Side-chain changes in a nanobody against a DUF6680 protein

The starting design was a nanobody set against helices and loops of a DUF6680 domain-containing protein from Pseudomonadota. All structures and outcomes described here were computed, not measured.

Target sequence: MTGITVSDGLLIAATILGPVAAVQAQKWLERSQNRKERKRMLFQTLMATRAVRGGSNDHVQALNLIELLFDGTNRKDKEVRDAWANYLDFLNEKIPQSEGEARTHFEKGTGLLISLLKAMGKSLGYDFNDVSLKRGVYFPQGHVDESTDQLAIRQGLAKLMKGEKPLDIKVIGS

Starting nanobody: QVQLQESGGGLVQAGGSLRLSCAASGNIFGLFIMGWYRQAPGKEREFVAAINYFGKTNYADSVKGRFTISRDNAKNTVYLQMNSLKPEDTAVYYCASLPTPYWGQGTQVTVSS

Folding the sequences together gives this model.
């Protein structure tokens, strides 16, 4: 009687499927690390631009990618998407026409952006408090010049890191 | 300090069109909402239109359907396209920002019969 024993079947499966399984496992790990790194880069972009918000194209593009990158069924990804949905609803609200209403509207938007940043940070292993996040989203009148310089440096460095232009030797200051 | 400079005002016949521009310069952080207000002689300044960083708009009822506000964030410039102008639209038009209130010097728009 010639037949394939269970031991022979296991050996054949291991010799054929083992290398395929190793390649597939490596590809899964690479995809997981690439996704985590893209989430981290998106978070860093939002953090770096949280004071400028819609005045930065990088900020807007990062917001549009949230649902793509935080698309998992786990609780932390859902919390990020929920915080984004709340902020997006706010961004669609009727904008105010008076100074008093505009101040209240701005403060509401600030709180929702902070909630989004906290959810994203938590998903990536950070534990920020509201005070740390708030310091970067306010532009008191006395800090406007410094913030302009920080934005120019950030945008210049981002373009250099992407290889989009040579190093700009212009010293940023105001 | 943010400096707002309006341009594009002038004299136009009723039914005509004008396009106002408001260029922002200086420390442009904090220009979350940019808007247009107008003041006719003997009247209080009134709201015309506003736009935020993300392109969301708000219009006074008296100009809806005739005026369009737009924004070019790359140029830090806000535009007001005014179509189907009426003599009642005659006013000095001011550009303003919110919540930190910076104001331009104003540009005269005159609509003749």
């Amino acid at each position: 009687m010639t037949g394939i024993t269970v031991s022979d079947g296991l050996l054949i499966a291991a010799t054929i499927l083992g290398p395929v399984a190793a390649v597939q496992a490596q590809k899964w790990l690479e995809r997981s690390q690439n996704r985590k790194e893209r989430k981290r880069m998106l978070f860093q972009t939002l953090m770096a631009t949280r004071a400028v918000r819609g005045g930065s194209n990088d900020h807007v593009q990062a917001l549009n990618l949230i649902e793509l990158l935080f698309d998992g069924t786990n609780r932390k990804d859902k919390e990020v998407r929920d915080a984004w949905a709340n902020y997006l609803d706010f961004l669609n609200e009727k904008i105010p026409q008076s100074e008093g209403e505009a101040r209240t509207h701005f403060e509401k938007g600030t709180g929702l952006l902070i909630s989004l940043l906290k959810a994203m940070g938590k998903s990536l292993g950070y534990d920020f408090n509201d005070v740390s996040l708030k310091r970067g989203v306010y532009f008191p009148q006395g800090h406007v010049d410094e913030s302009t310089d920080q934005l120019a440096i950030r945008q210049g460095l981002a373009k250099l890191m992407k290889g989009e232009k040579p190093l700009d030797i212009k010293v940023i200051g105001s | 300090q943010v400096q707002l400079q309006e341009s594009g005002g002038g004299l136009v016949q009723a039914g005509g069109s004008l396009r106002l521009s408001c260029a922002a310069s200086g420390n442009i952080f904090g220009l979350f909402i940019m808007g247009w207000y107008r003041q006719a002689p003997g009247k209080e300044r009134e709201f015309v239109a506003a736009i935020n960083y993300f392109g969301k708009t708000n219009y006074a009822d008296s100009v809806k359907g005739r005026f369009t506000i737009s924004r070019d964030n790359a140029k830090n410039t806000v535009y007001l396209q005014m179509n189907s102008l009426k003599p009642e639209d005659t006013a000095v038009y001011y550009c303003a920002s919110l919540p930190t209130p910076y104001w331009g010097q104003g540009t005269q728009v005159t609509v003749s019969s």

Numbering is sequential along each chain. The binder's CDR2 loop laid Y53 and F54 against the target's R53–G55 loop, while binder I33, A50, N52, K56 and N58 gathered around target I95. CDR3 rested on the target helix spanning E99 to F106, and F29 in CDR1 met target V52 and F139.

The first change, I33V in CDR1, weakened the predicted association. Isoleucine had rested against target I95 and P96, whereas valine, one carbon shorter, only grazed I95, and the binder shifted. The extra carbon probably helped fill this nonpolar spot, and I33 stayed.

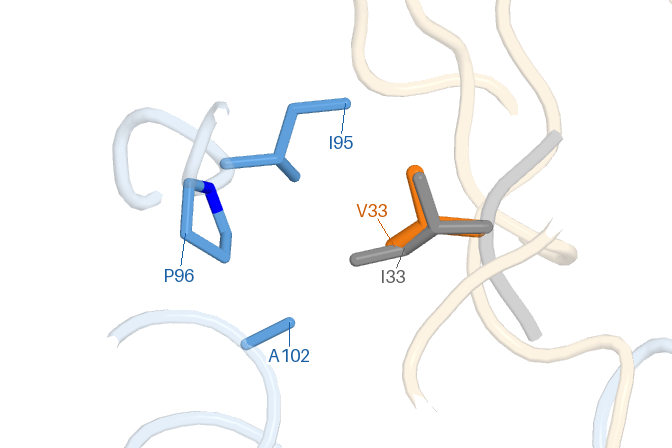
I33V near target I95, P96 and A102, with the old side chain gray, the new one orange and the target blue. Only one of the repeated predictions is pictured each time, with dashes for its possible hydrogen bonds; the discussion ignores those that don't recur across predictions.

The variant combining I51V, F54W, L98E and Y102N left predicted binding about the same. In a shifted pose, the tryptophan traded target R53 and G54 for N64, W84 and L88, while the glutamate kept only target A102. Binder positions 51 and 102 made little or no contact. Gains and losses may have cancelled, and none of the changes was kept.

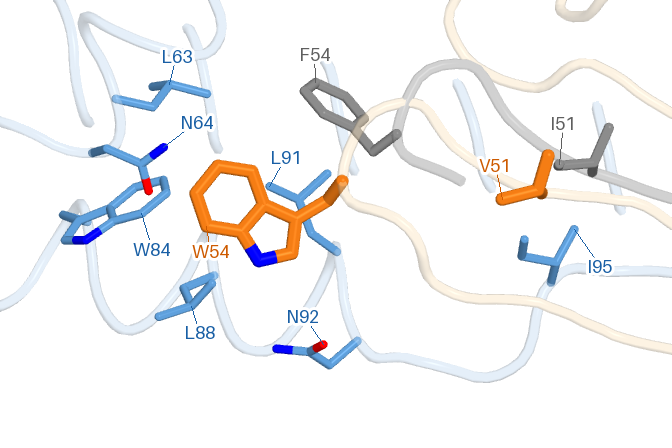
F54W and I51V near target L63, W84, L88, L91 and I95.

When F29N, A50S, P99E and Y102F were modeled together, the complex was greatly destabilized, and the set was dropped. No reliable pose emerged. The first three changes put polar groups where the binder had met target V52, F139, I95 and F106, a plausible cost, though no single change could be blamed.

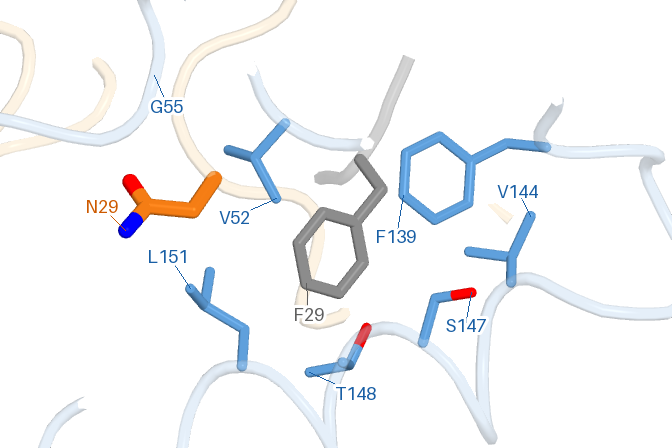
F29N laid onto the earlier pose, near target V52 and F139.

For G30N, N52I, Y53P and L98K, the predicted consequence was a large loss of binding, so the starting design stood. Binder N52, Y53 and L98 had touched target I95, R53–G55 and the Q97–A102 stretch, respectively. Proline might have distorted CDR2, but the variant could not be placed with confidence, leaving the cause open.

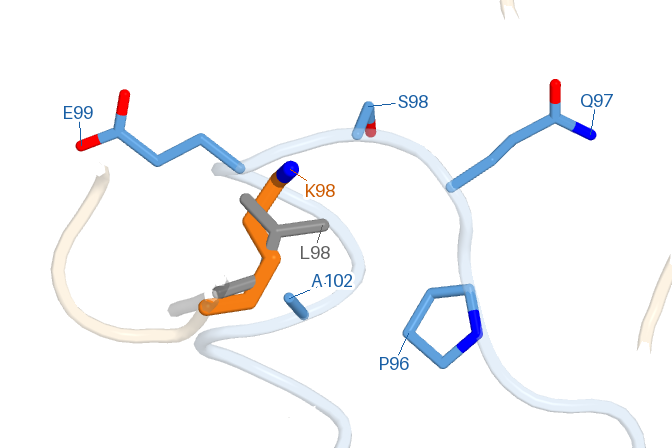
L98K laid onto the earlier pose, near target Q97, S98, E99 and A102.

Relative to the best design so far, Y53G strengthened the predicted association and was carried forward. The tyrosine had lain along target R53, G54 and G55, whereas glycine only brushed the last two. Since contact decreased, the benefit may have come from removing bulk and letting the binder settle into its shifted pose.

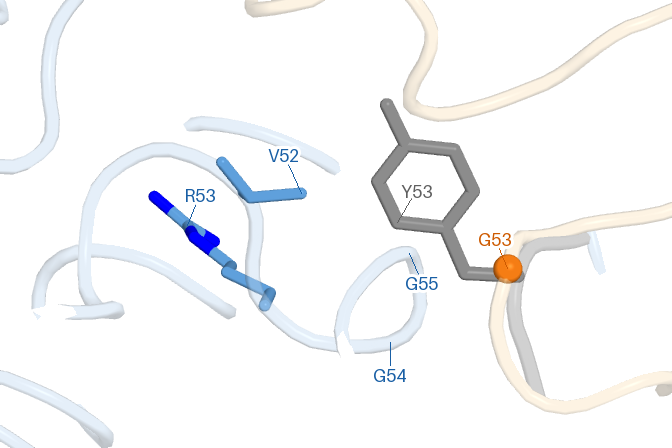
Y53G beside target V52, R53, G54 and G55.

F32Y, in CDR1, was predicted to strengthen binding and was also kept. The ring stayed against target F106 but left A51 and R53 for H105, with which it formed a hydrogen bond. The added hydroxyl probably helped by finding a polar partner beside an aromatic contact.

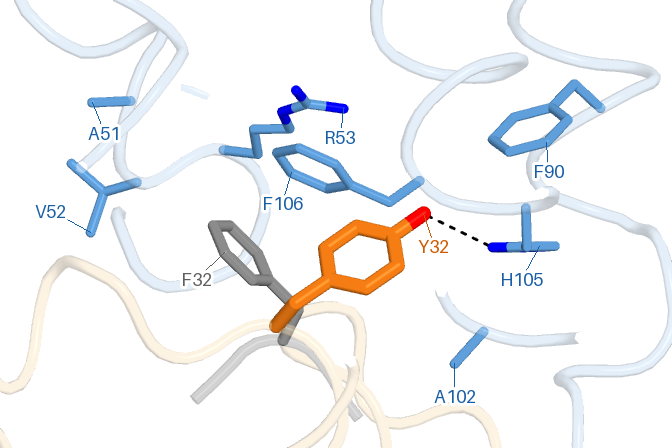
F32Y among target A51, R53, H105 and F106.

Modeling I51V, G53T, P99L and P101G together stabilized the complex, and all four were adopted. The threonine lay against target G54 and G55 and hydrogen-bonded to the G54 backbone. The leucine took over proline's packing against target A102, R103 and F106, while binder V51 and G101 hardly met the target. The gain, which could not be assigned to one change, came despite lost hydrogen bonds to target R103 and H105.

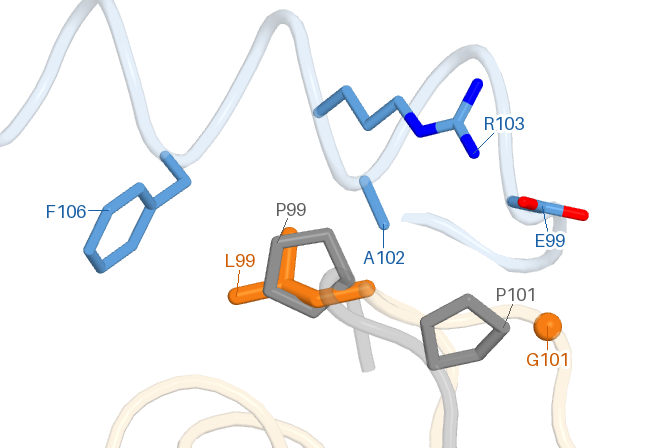
P99L and P101G beside target E99, A102, R103 and F106.

F29Y made no appreciable difference to predicted complex formation and was not kept. The ring held target F106 but lost F139, and binder K64 came near the like-charged target K94. Either aromatic residue seemed acceptable here.

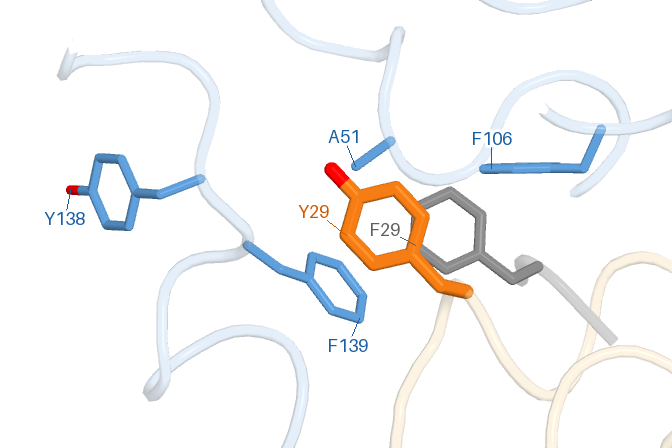
F29Y near target A51, F106, Y138 and F139.

Compared with the best design so far, L31I left the predicted association essentially unaltered. Neither side chain made lasting contact with the target from this CDR1 position, which probably explained the indifference. Leucine remained.

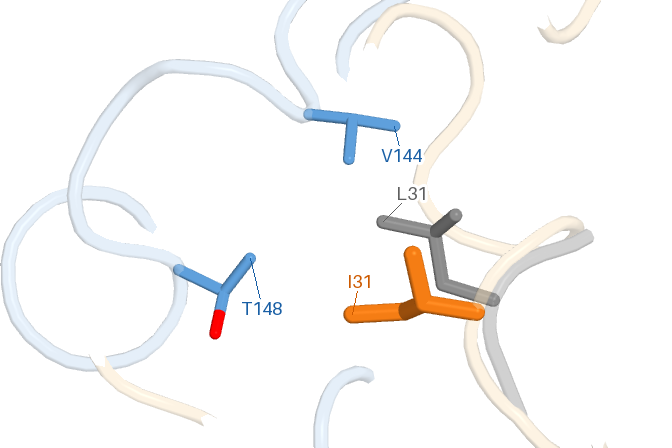
L31I with target V144 and T148.

Together, G26Y, T53H, N58Y and G101N were predicted to weaken binding greatly and were discarded. Binder T53 and N58 had hydrogen-bonded to the target backbone at G54 and I95. Bulky rings may have broken those close fits, although without a dependable pose this remained conjecture.

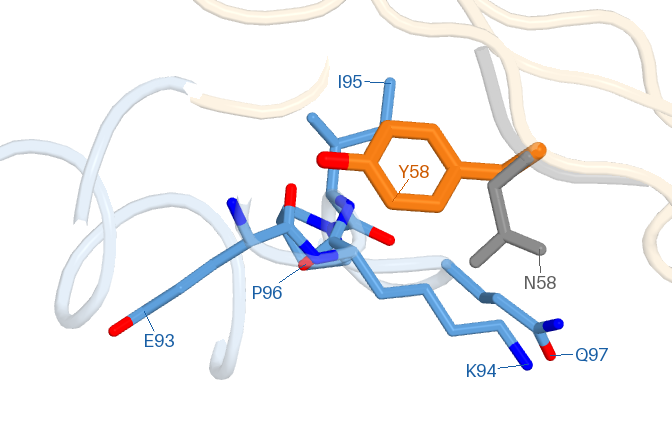
N58Y laid onto the earlier pose, near target K94, I95 and P96.

With I28L, F29D, N52Y and N58Y, the modeled complex was severely destabilized, and none was retained. Again the pose was uncertain. Aspartate put a charge where a ring had met target F106 and F139, and the tyrosines replaced compact asparagines beside target I95. Lost nonpolar contact or crowding could each have contributed.

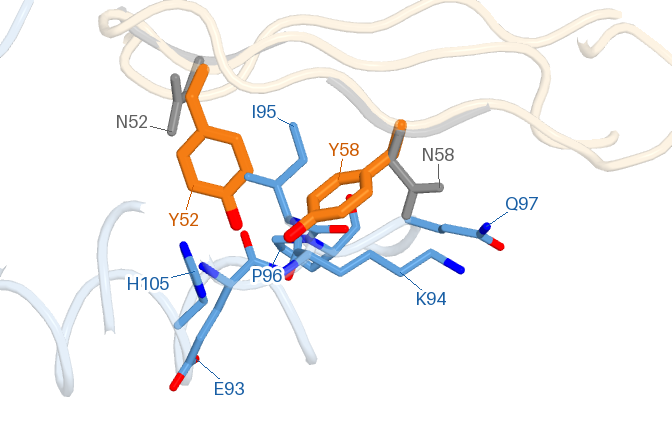
N58Y and N52Y laid onto the earlier pose, near target K94, I95 and H105.

The reversion V51I had little consequence for predicted binding, so valine stayed. Both residues merely skimmed target I95. This suggested that I51V had contributed little to the earlier gain.

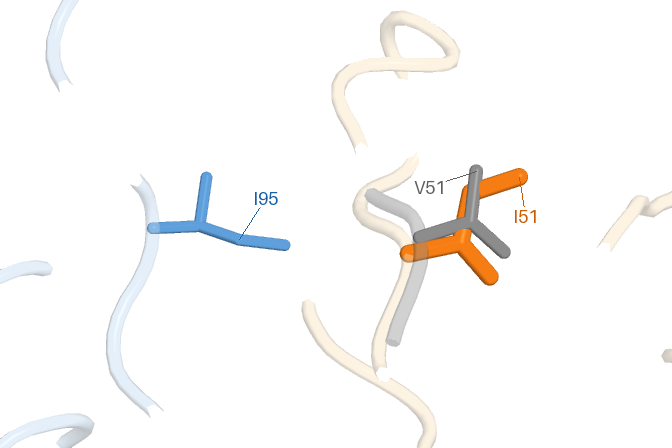
V51I beside target I95.

Against the best design so far, F29Y, L98V, L99G and T100L weakened the predicted association and were set aside. The binder shifted, its residue 29 moving from target F106 to V52 and its residue 98 from target Q97 to A102. Glycine made a backbone hydrogen bond to target E99 but gave up leucine's packing against A102, R103 and F106. That loss was a plausible cause, though it was not tested alone.

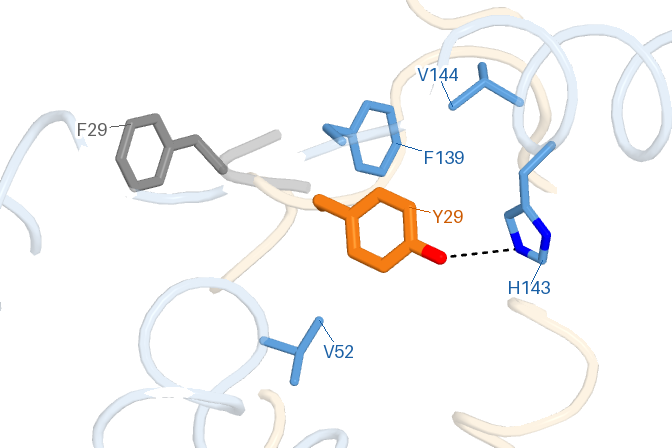
F29Y near target V52 and F139, with the old binder laid onto the new pose.

N52H was predicted to leave binding about the same and was not adopted. Histidine preserved the contact with target I95 and added packing and a hydrogen bond to target H105, while binder T53 switched its hydrogen bond from target G54 to G55. The contacts did not explain why these additions brought no gain.

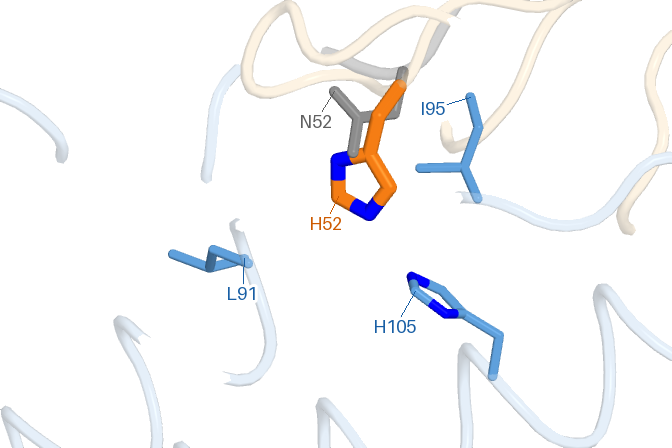
N52H among target L91, I95 and H105.

When T53Y, L99D, T100V and G101E were modeled, the complex was strongly destabilized, and the set was rejected. Tyrosine lacked threonine's hydrogen bond to target G54, aspartate scarcely reached the patch that leucine had covered, and valine made no stable contact. The glutamate formed a salt bridge with target R103 but sat near the negative target E99. Lost packing, bulk and repulsion may all have counted.

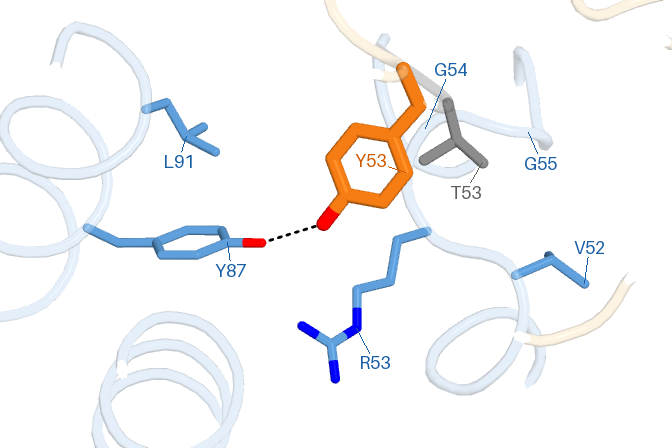
T53Y near target R53, G54, G55 and Y87.

The best design overall carried F32Y, I51V, Y53T, P99L and P101G relative to the start. It was predicted to bind far better than the starting design, with a confidently modeled interface.

Final nanobody: QVQLQESGGGLVQAGGSLRLSCAASGNIFGLYIMGWYRQAPGKEREFVAAVNTFGKTNYADSVKGRFTISRDNAKNTVYLQMNSLKPEDTAVYYCASLLTGYWGQGTQVTVSS

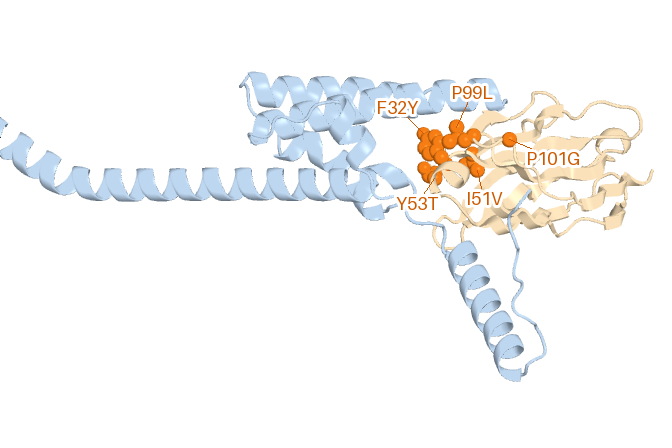
The final complex, with the target pale blue, the binder pale orange and side chains that differ from the start as orange spheres.

The predictions favored a binder that surrounded target I95 with I33, N52, K56 and N58, with histidine tolerated at 52, and hydrogen-bonded to the target backbone through Y37, T53, K56, N58 and N73. They favored aromatic residues at binder positions 29 and 54, tyrosine at 32, small glycine or threonine at 53, and a nonpolar side chain such as leucine at 99 against target A102, R103 and F106. They disfavored shortening binder I33 and keeping tyrosine at 53. On the weaker evidence of combined changes, they also disfavored asparagine or aspartate at 29, tyrosine at 58, and glycine or acidic residues at 99.